Client: The target is an Smr domain-containing protein from Bacteroidota.

Target sequence: MEQERYDIEKDKNDFVYWFFSEGPRGRIKKGVRFRHMPDVGKNAFNLAFGDWEDSTKSLDDRVVSNNGDHLKVLHSVAEAVREFMNLWPDAVLHVRGSTSSRTRLYQMGIASFWKEISQEFEIWGKEGKEWGPFKKGVNYGEFLLFKKIN

Starting minibinder: MTVQELYKELLKIADEIFKNLDDLEFVKKEFKKMDKIFLEIVDELSPEELEKGMDKYFEIMNFIEKNE

Co-folded model of the target and the binder:
Amino acid sequence: MEQERYDIEKDKNDFVYWFFSEGPRGRIKKGVRFRHMPDVGKNAFNLAFGDWEDSTKSLDDRVVSNNGDHLKVLHSVAEAVREFMNLWPDAVLHVRGSTSSRTRLYQMGIASFWKEISQEFEIWGKEGKEWGPFKKGVNYGEFLLFKKIN
Amino acid sequence: MTVQELYKELLKIADEIFKNLDDLEFVKKEFKKMDKIFLEIVDELSPEELEKGMDKYFEIMNFIEKNE
């Protein structure tokens, strides 16, 4: 599934990628942040995505903006993930939204681009307390994403 | 049901939710039905259908989270 995406920019110092969403709600700066979690594991990172606030250098990841471009935004996030994983091929991304709507947004992105991303990545979902390979139609609370080992 | 029949049902549920926003328990109950349908068909919808469905879905989810 090939979808449009925005042009993304990488911050040299923060494991952050940026792009601008354009739509009926105007121009909204979006951020994708990879945060190292050494207490979880040496290669463990958290993925967070949301509206970026330059003055505080922070993400607002609690509400889903409806700018008419959900698929374009999700494809832009997927490209940021791909670029990060090319730099850090051993990374294991932990994906959980700060809210249920954020977690569902990530799940819809995974499902929408499944054919594309499942060729490069292993994707696991957590249903209740149990991890398993990602399946469509399952209500997951958290995801793991990492490169396939050939 | 076919993918197109499920998509029409999803939109119908969304419309009923928007008519009854004063009844949060009705909204939550119907949203669970909508959520189940959407997750089942998400990879089979056209980009236009999917974008429309996502717009309604997240508007309702944001409403629920704001009013819980």
């Amino acid at each position: 599934m090939e979808q449009e995406r925005y042009d993304i920019e990488k911050d040299k110092n923060d494991f952050v990628y940026w792009f601008f969403s354009e739509g009926p709600r105007g121009r909204i700066k979006k951020g994708v942040r990879f945060r190292h979690m050494p207490d979880v594991g040496k290669n463990a990172f958290n993925l967070a995505f949301g509206d970026w606030e330059d003055s505080t250098k922070s993400l607002d990841d609690r509400v889903v903006s409806n700018n008419g471009d959900h698929l374009k935004v999700l494809h832009s996030v997927a490209e940021a993930v791909r670029e990060f994983m090319n730099l850090w091929p051993d990374a294991v991304l932990h994906v959980r939204g700060s809210t249920s709507s954020r977690t569902r947004l990530y799940q819809m992105g995974i499902a929408s681009f499944w054919k594309e991303i499942s060729q490069e990545f292993e994707i696991w979902g957590k249903e209740g307390k149990e991890w398993g390979p990602f399946k469509k139609g399952v209500n997951y609370g958290e995801f793991l994403l990492f490169k396939k080992i050939n | 049901m076919t993918v197109q029949e499920l998509y029409k049902e999803l939109l119908k549920i969304a419309d009923e939710i928007f008519k009854n926003l004063d009844d949060l328990e009705f909204v939550k109950k119907e949203f669970k039905k909508m959520d189940k349908i959407f997750l089942e068909i998400v990879d089979e919808l056209s980009p236009e259908e999917l974008e429309k469905g996502m717009d309604k879905y997240f508007e309702i989810m944001n409403f629920i989270e704001k009013n819980e």

Consultant: The structures and binding effects discussed here, however believable, are computed and not measured.

Client: The first round is V42->M, in the binder's second helix. How does it fare?

Consultant: It ranks higher and becomes the working design. Valine only grazes the target's M108, A111 and S112, whereas methionine settles against M108. The longer, flexible side chain probably reaches a hydrophobic partner that valine is too short to engage. Salt bridges shift too: one forms between binder E65 and target R62, while that between binder D43 and target K136 is lost.

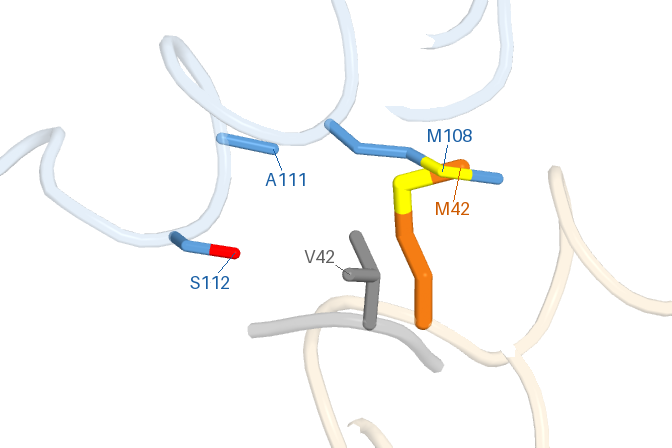
V42->M beside target M108, A111 and S112, with the old side chain gray, the new one orange and target residues blue. Throughout, dashed lines are the polar contacts of just the one model drawn; some don't hold up in repeat predictions, and the text doesn't count them.

Client: What about L39->F, a turn earlier on that helix?

Consultant: Predicted binding is reduced, so leucine stays. It lies against the target's R104 and N139, while phenylalanine keeps R104 and trades N139 for Q107 and M108. The salt bridge from binder E65 to target R62 also disappears. The ring finds new neighbors, but apparently they don't repay the losses.

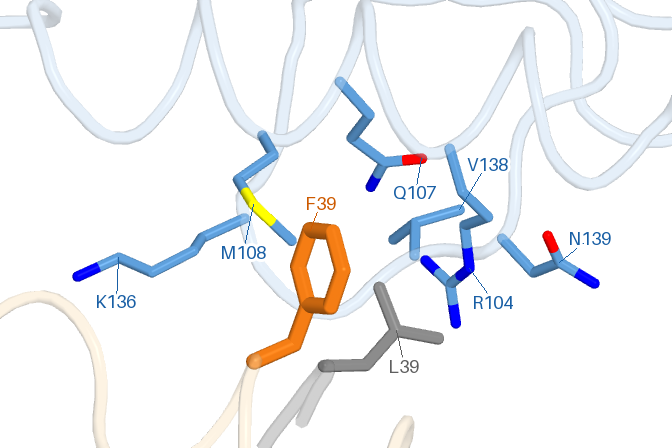
L39->F with target R104, Q107, M108 and N139.

Client: And E51->R, in the third helix?

Consultant: It ranks far lower and is dropped. The binder's glutamate nestles against target G68, D69 and H70, and hydrogen-bonds to the backbone of D69, H70 and L71, where a loop runs into a helix. A carboxylate is well suited to accepting bonds from backbone NH groups. Arginine's side chain is a positively charged donor, and it manages only a faint touch on target L71.

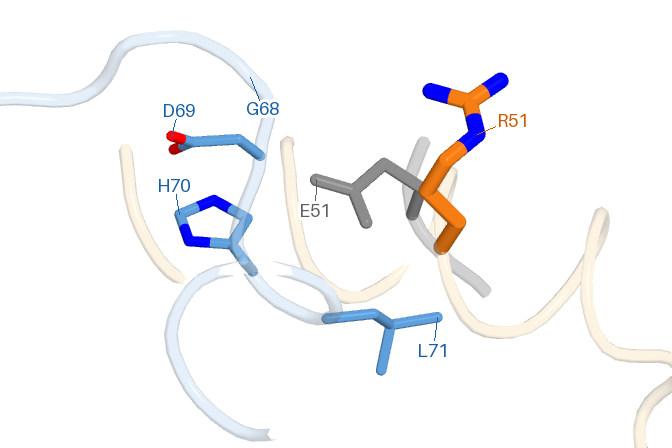
E51->R beside target G68, D69, H70 and L71.

Client: Further along the third helix, what does M61->F do?

Consultant: Predicted affinity rises, and the mutation joins V42->M in the working design. Methionine contacts the target's V64 and S101. Phenylalanine keeps both and extends to R62, T99 and R102, which suggests that a broad, rigid ring covers this patch better than a slender chain.

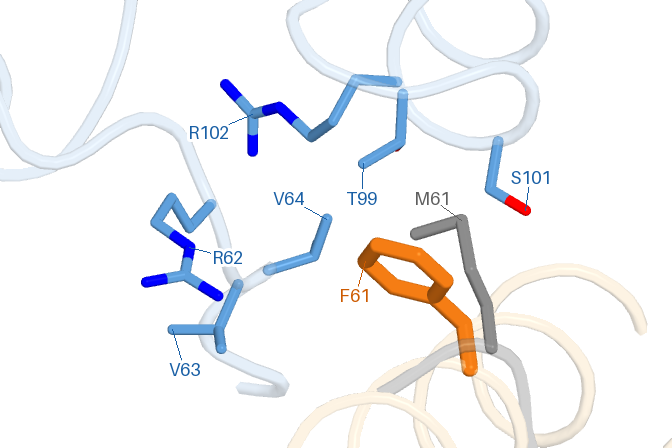
M61->F among target R62, V64, T99, S101 and R102.

Client: How does L39->A compare with that working design?

Consultant: It is predicted to be very harmful. The binder's leucine now rests against target R104 and the loop residues G137, V138 and N139. Alanine hardly reaches R104 and G137. With no contacts changing elsewhere, the likely cause is that a methyl group cannot fill the space leucine leaves.

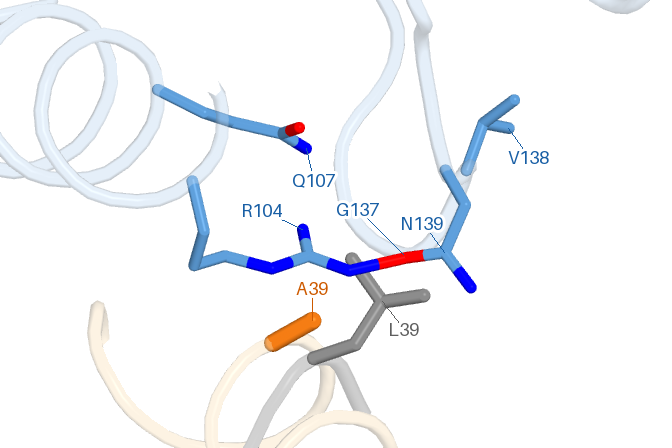
L39->A near target R104, G137, V138 and N139.

Client: What happens with L39->S?

Consultant: Predicted affinity falls sharply. Serine only skims the target's G137 and N139, and its hydroxyl gains no hydrogen bond across the interface to offset the lost packing. Nearby, binder M42 loses touch with target R104 and Q107. A small polar group seems no more able to replace leucine than a small nonpolar one.

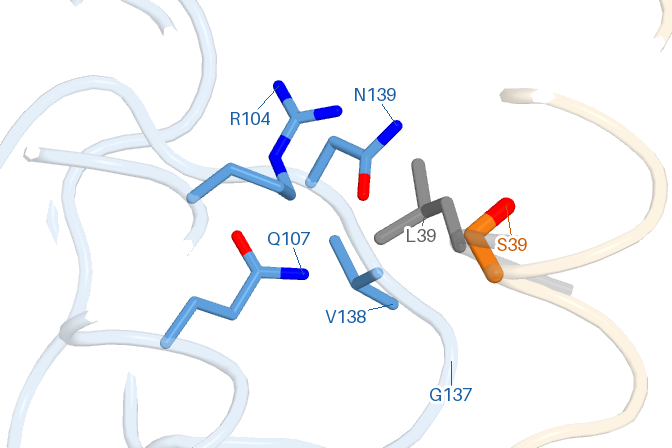
L39->S with target R104, Q107, G137 and N139.

Client: And a longer side chain, L39->K?

Consultant: That also ranks far below the working design, which keeps leucine. Despite its length, lysine makes only glancing contact with target G137 and N139, giving up R104 and V138. Its charged tip may favor water over this surface, so reach alone doesn't appear to be enough.

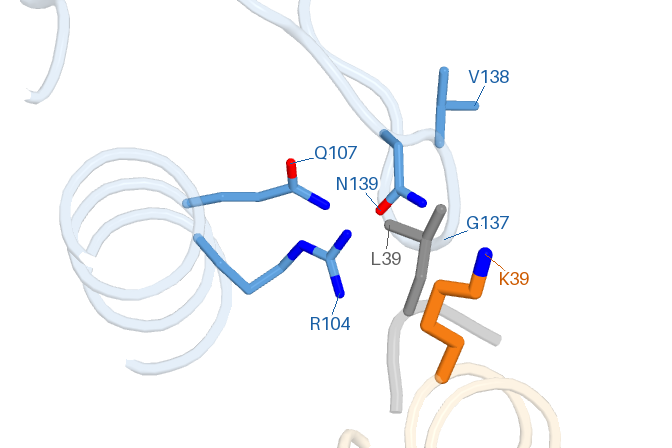
L39->K beside target R104, G137, V138 and N139.

Client: Back on the third helix, how does E51->Y do?

Consultant: It is predicted to destabilize the complex greatly. Tyrosine lies against the target's G68 and D69 and hydrogen-bonds to the G68 backbone, but glutamate's bonds to the backbone of D69, H70 and L71 are gone. A neutral hydroxyl on a bulky ring probably can't match the carboxylate's charge or placement.

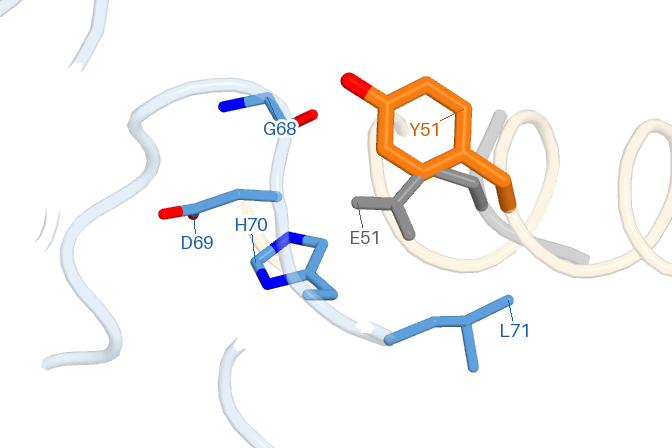
E51->Y with target G68, D69, H70 and L71.

Client: What about E51->I?

Consultant: Predicted binding is much reduced, and glutamate remains. Isoleucine makes a hydrophobic contact with target L71, but its side chain cannot hydrogen-bond to the backbone there, and binder M54 loses its own contact with L71. Charged, aromatic and aliphatic replacements all forfeit the same backbone bonds, which points to those bonds as the main contribution of E51.

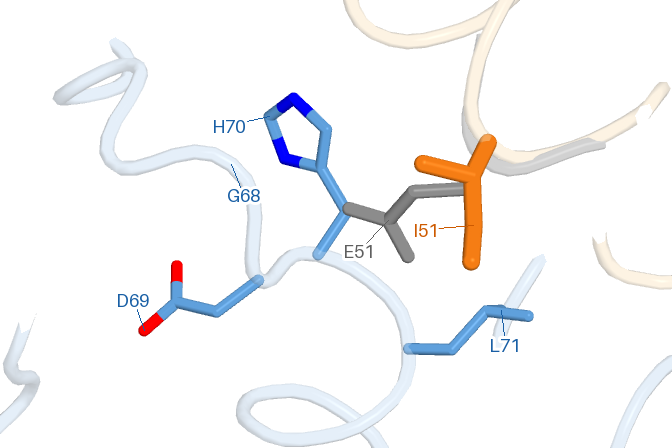
E51->I near target G68, D69, H70 and L71.

Client: The next round is F58->Q, on the same helix. What is the result?

Consultant: It ranks lower and isn't kept. Phenylalanine sits among the target's V64, H70, S101, L105 and M108, whereas glutamine touches just N66 and H70. Hydrogen bonds appear from binder E51 to target H70 and from binder D55 to target N66, but they seem not to make up for leaving the valine, leucine and methionine less covered.

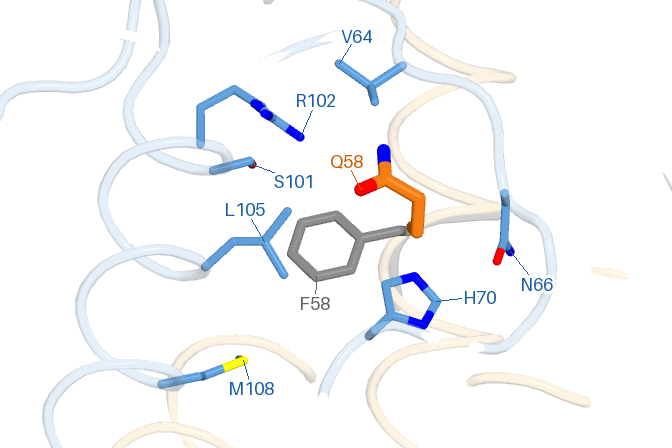
F58->Q among target V64, N66, H70, S101, L105 and M108.

Client: How does L39->R turn out?

Consultant: Predicted affinity falls, though less steeply than with lysine, and leucine is retained. Arginine keeps contact with target R104, G137 and N139 and adds hydrogen bonding to the G137 backbone. However, it loses V138 and brings a positive charge close to R104, which is probably unfavorable. Like phenylalanine, it still lies against the target, and that may be why both cost less than alanine, serine or lysine.

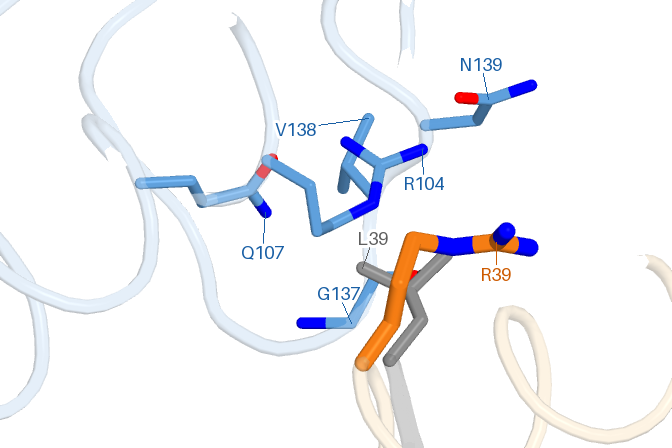
L39->R with target R104, G137, V138 and N139.

Client: What does N62->Q, in the third helix, do?

Consultant: It is predicted to stabilize the complex and enters the working design. Asparagine hydrogen-bonds to the backbone of target V64. Glutamine preserves that bond and, with its extra methylene, also rests against the valine.

Other contacts move as well. Binder D35 and Y57 gain hydrogen bonds to target N139 and R104, respectively, and binder D43 recovers its salt bridge to target K136. Meanwhile, binder L39 and M42 lose contact with target R104, and M42 with Q107 too. The benefit may therefore be only partly local.

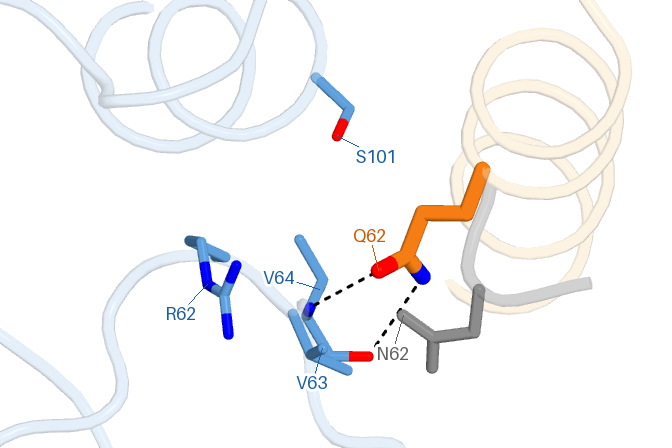
N62->Q beside target R62, V63, V64 and S101.

Client: And changing that residue again, with Q62->F?

Consultant: It ranks far lower, so glutamine stays. Phenylalanine still contacts target V64 but cannot make the backbone hydrogen bond, and binder F58 loses its hold on V64. Both amides supply that bond, so a polar group seems to matter more here than added hydrophobic bulk.

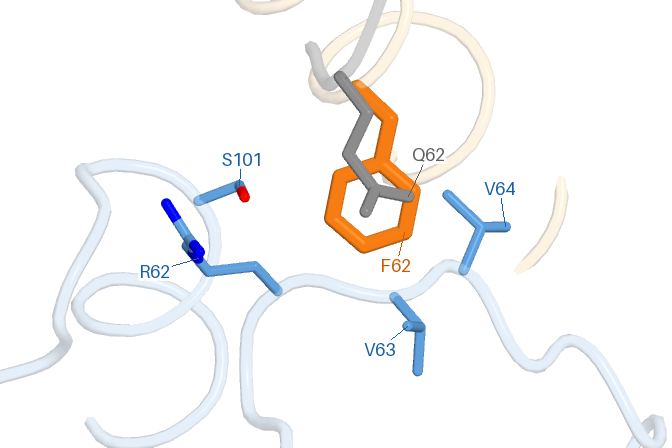
Q62->F with target R62, V63, V64 and S101.

Client: What about F38->W, on the second helix?

Consultant: The mutation is predicted to be harmful and is set aside. Either ring leans on target M108, and the contacts don't explain the difference. The larger indole may simply be harder to accommodate.

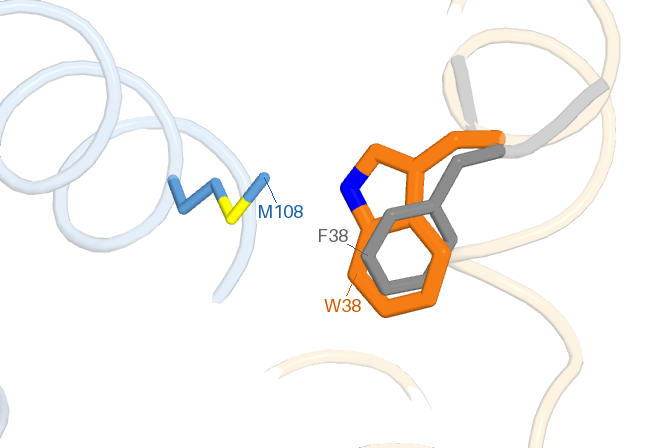
F38->W next to target M108.

Client: How does F61->H fare?

Consultant: Predicted binding is greatly reduced, and phenylalanine is kept. In the working design, it spans the target's S100, S101 and R104. Histidine gains a hydrogen bond to S101 but touches only that residue. The links from binder D35 to target N139 and from binder D43 to target K136 also vanish. A smaller, more polar ring seems a poor exchange for broad nonpolar coverage, even beside serines.

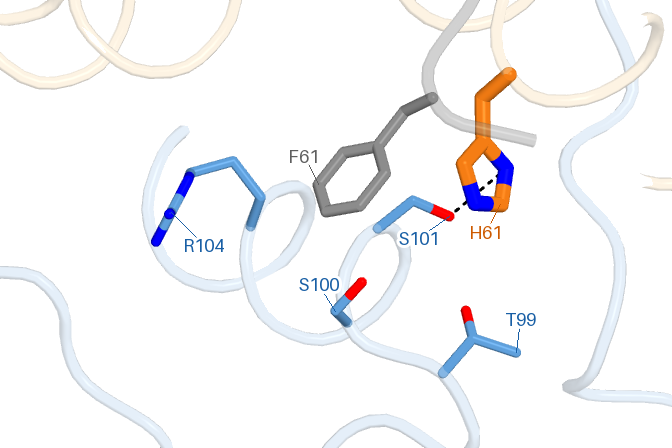
F61->H near target T99, S100, S101 and R104.

Client: And M54->F, in the third helix?

Consultant: It ranks lower, leaving the working design as it is. Both side chains contact the target's H70, L71 and M108, so there is no obvious lost interaction to blame. Perhaps flexible methionine follows this surface more closely than a rigid ring can. The same exchange is predicted to be helpful at binder position 61, so its value depends on the site.

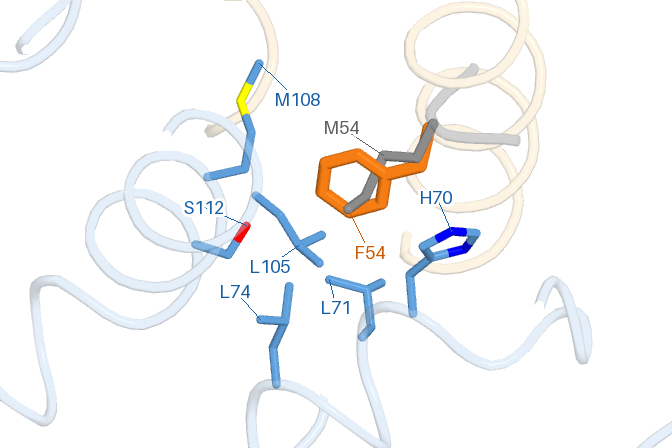
M54->F among target H70, L71, L74, L105 and M108.

Client: Which design comes out best overall?

Consultant: V42->M + M61->F + N62->Q. It ranks far higher than the starting design, and its interface is predicted with confidence.

Final sequence: MTVQELYKELLKIADEIFKNLDDLEFVKKEFKKMDKIFLEIMDELSPEELEKGMDKYFEIFQFIEKNE

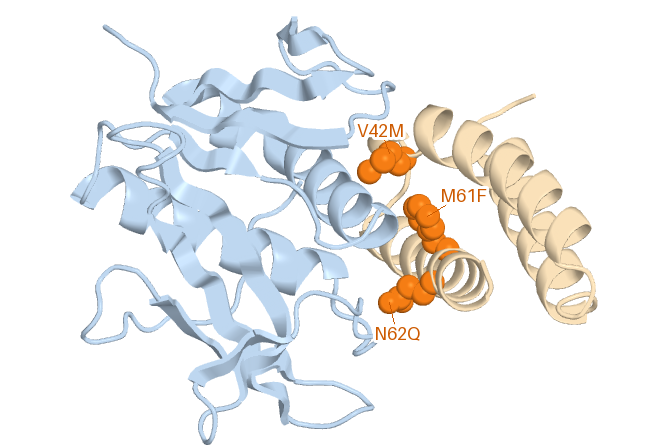
The whole final complex, with the target pale blue, the binder pale orange and the side chains from V42->M + M61->F + N62->Q as orange spheres.

Client: So what does this target want from a binder?

Consultant: The predictions favor a hydrophobic center flanked by polar side chains that bond to the target's backbone. In the center, binder F38, M42, M54, Y57 and F58 gather around target M108, with methionine preferred at 42 and 54 and phenylalanine at 38 and 58. Leucine at binder position 39 suits the target loop at G137 and V138, and phenylalanine at 61 suits the surface around target S101.

On one flank, glutamate at binder position 51 engages the backbone of target D69, H70 and L71. On the other, an amide at 62, preferably glutamine, bonds to the backbone of target V64. The final model also has binder E65 bonding to target S100 and S101, and salt bridges from binder D35 and D43 to target R104 and K136, though no round tests those binder residues or Y57.

The predictions argue most strongly against giving up the backbone bonds at binder positions 51 and 62, putting a small residue or lysine at 39, or using histidine at 61. They also disfavor phenylalanine or arginine at 39, glutamine at 58, and extra bulk at 38 or 54.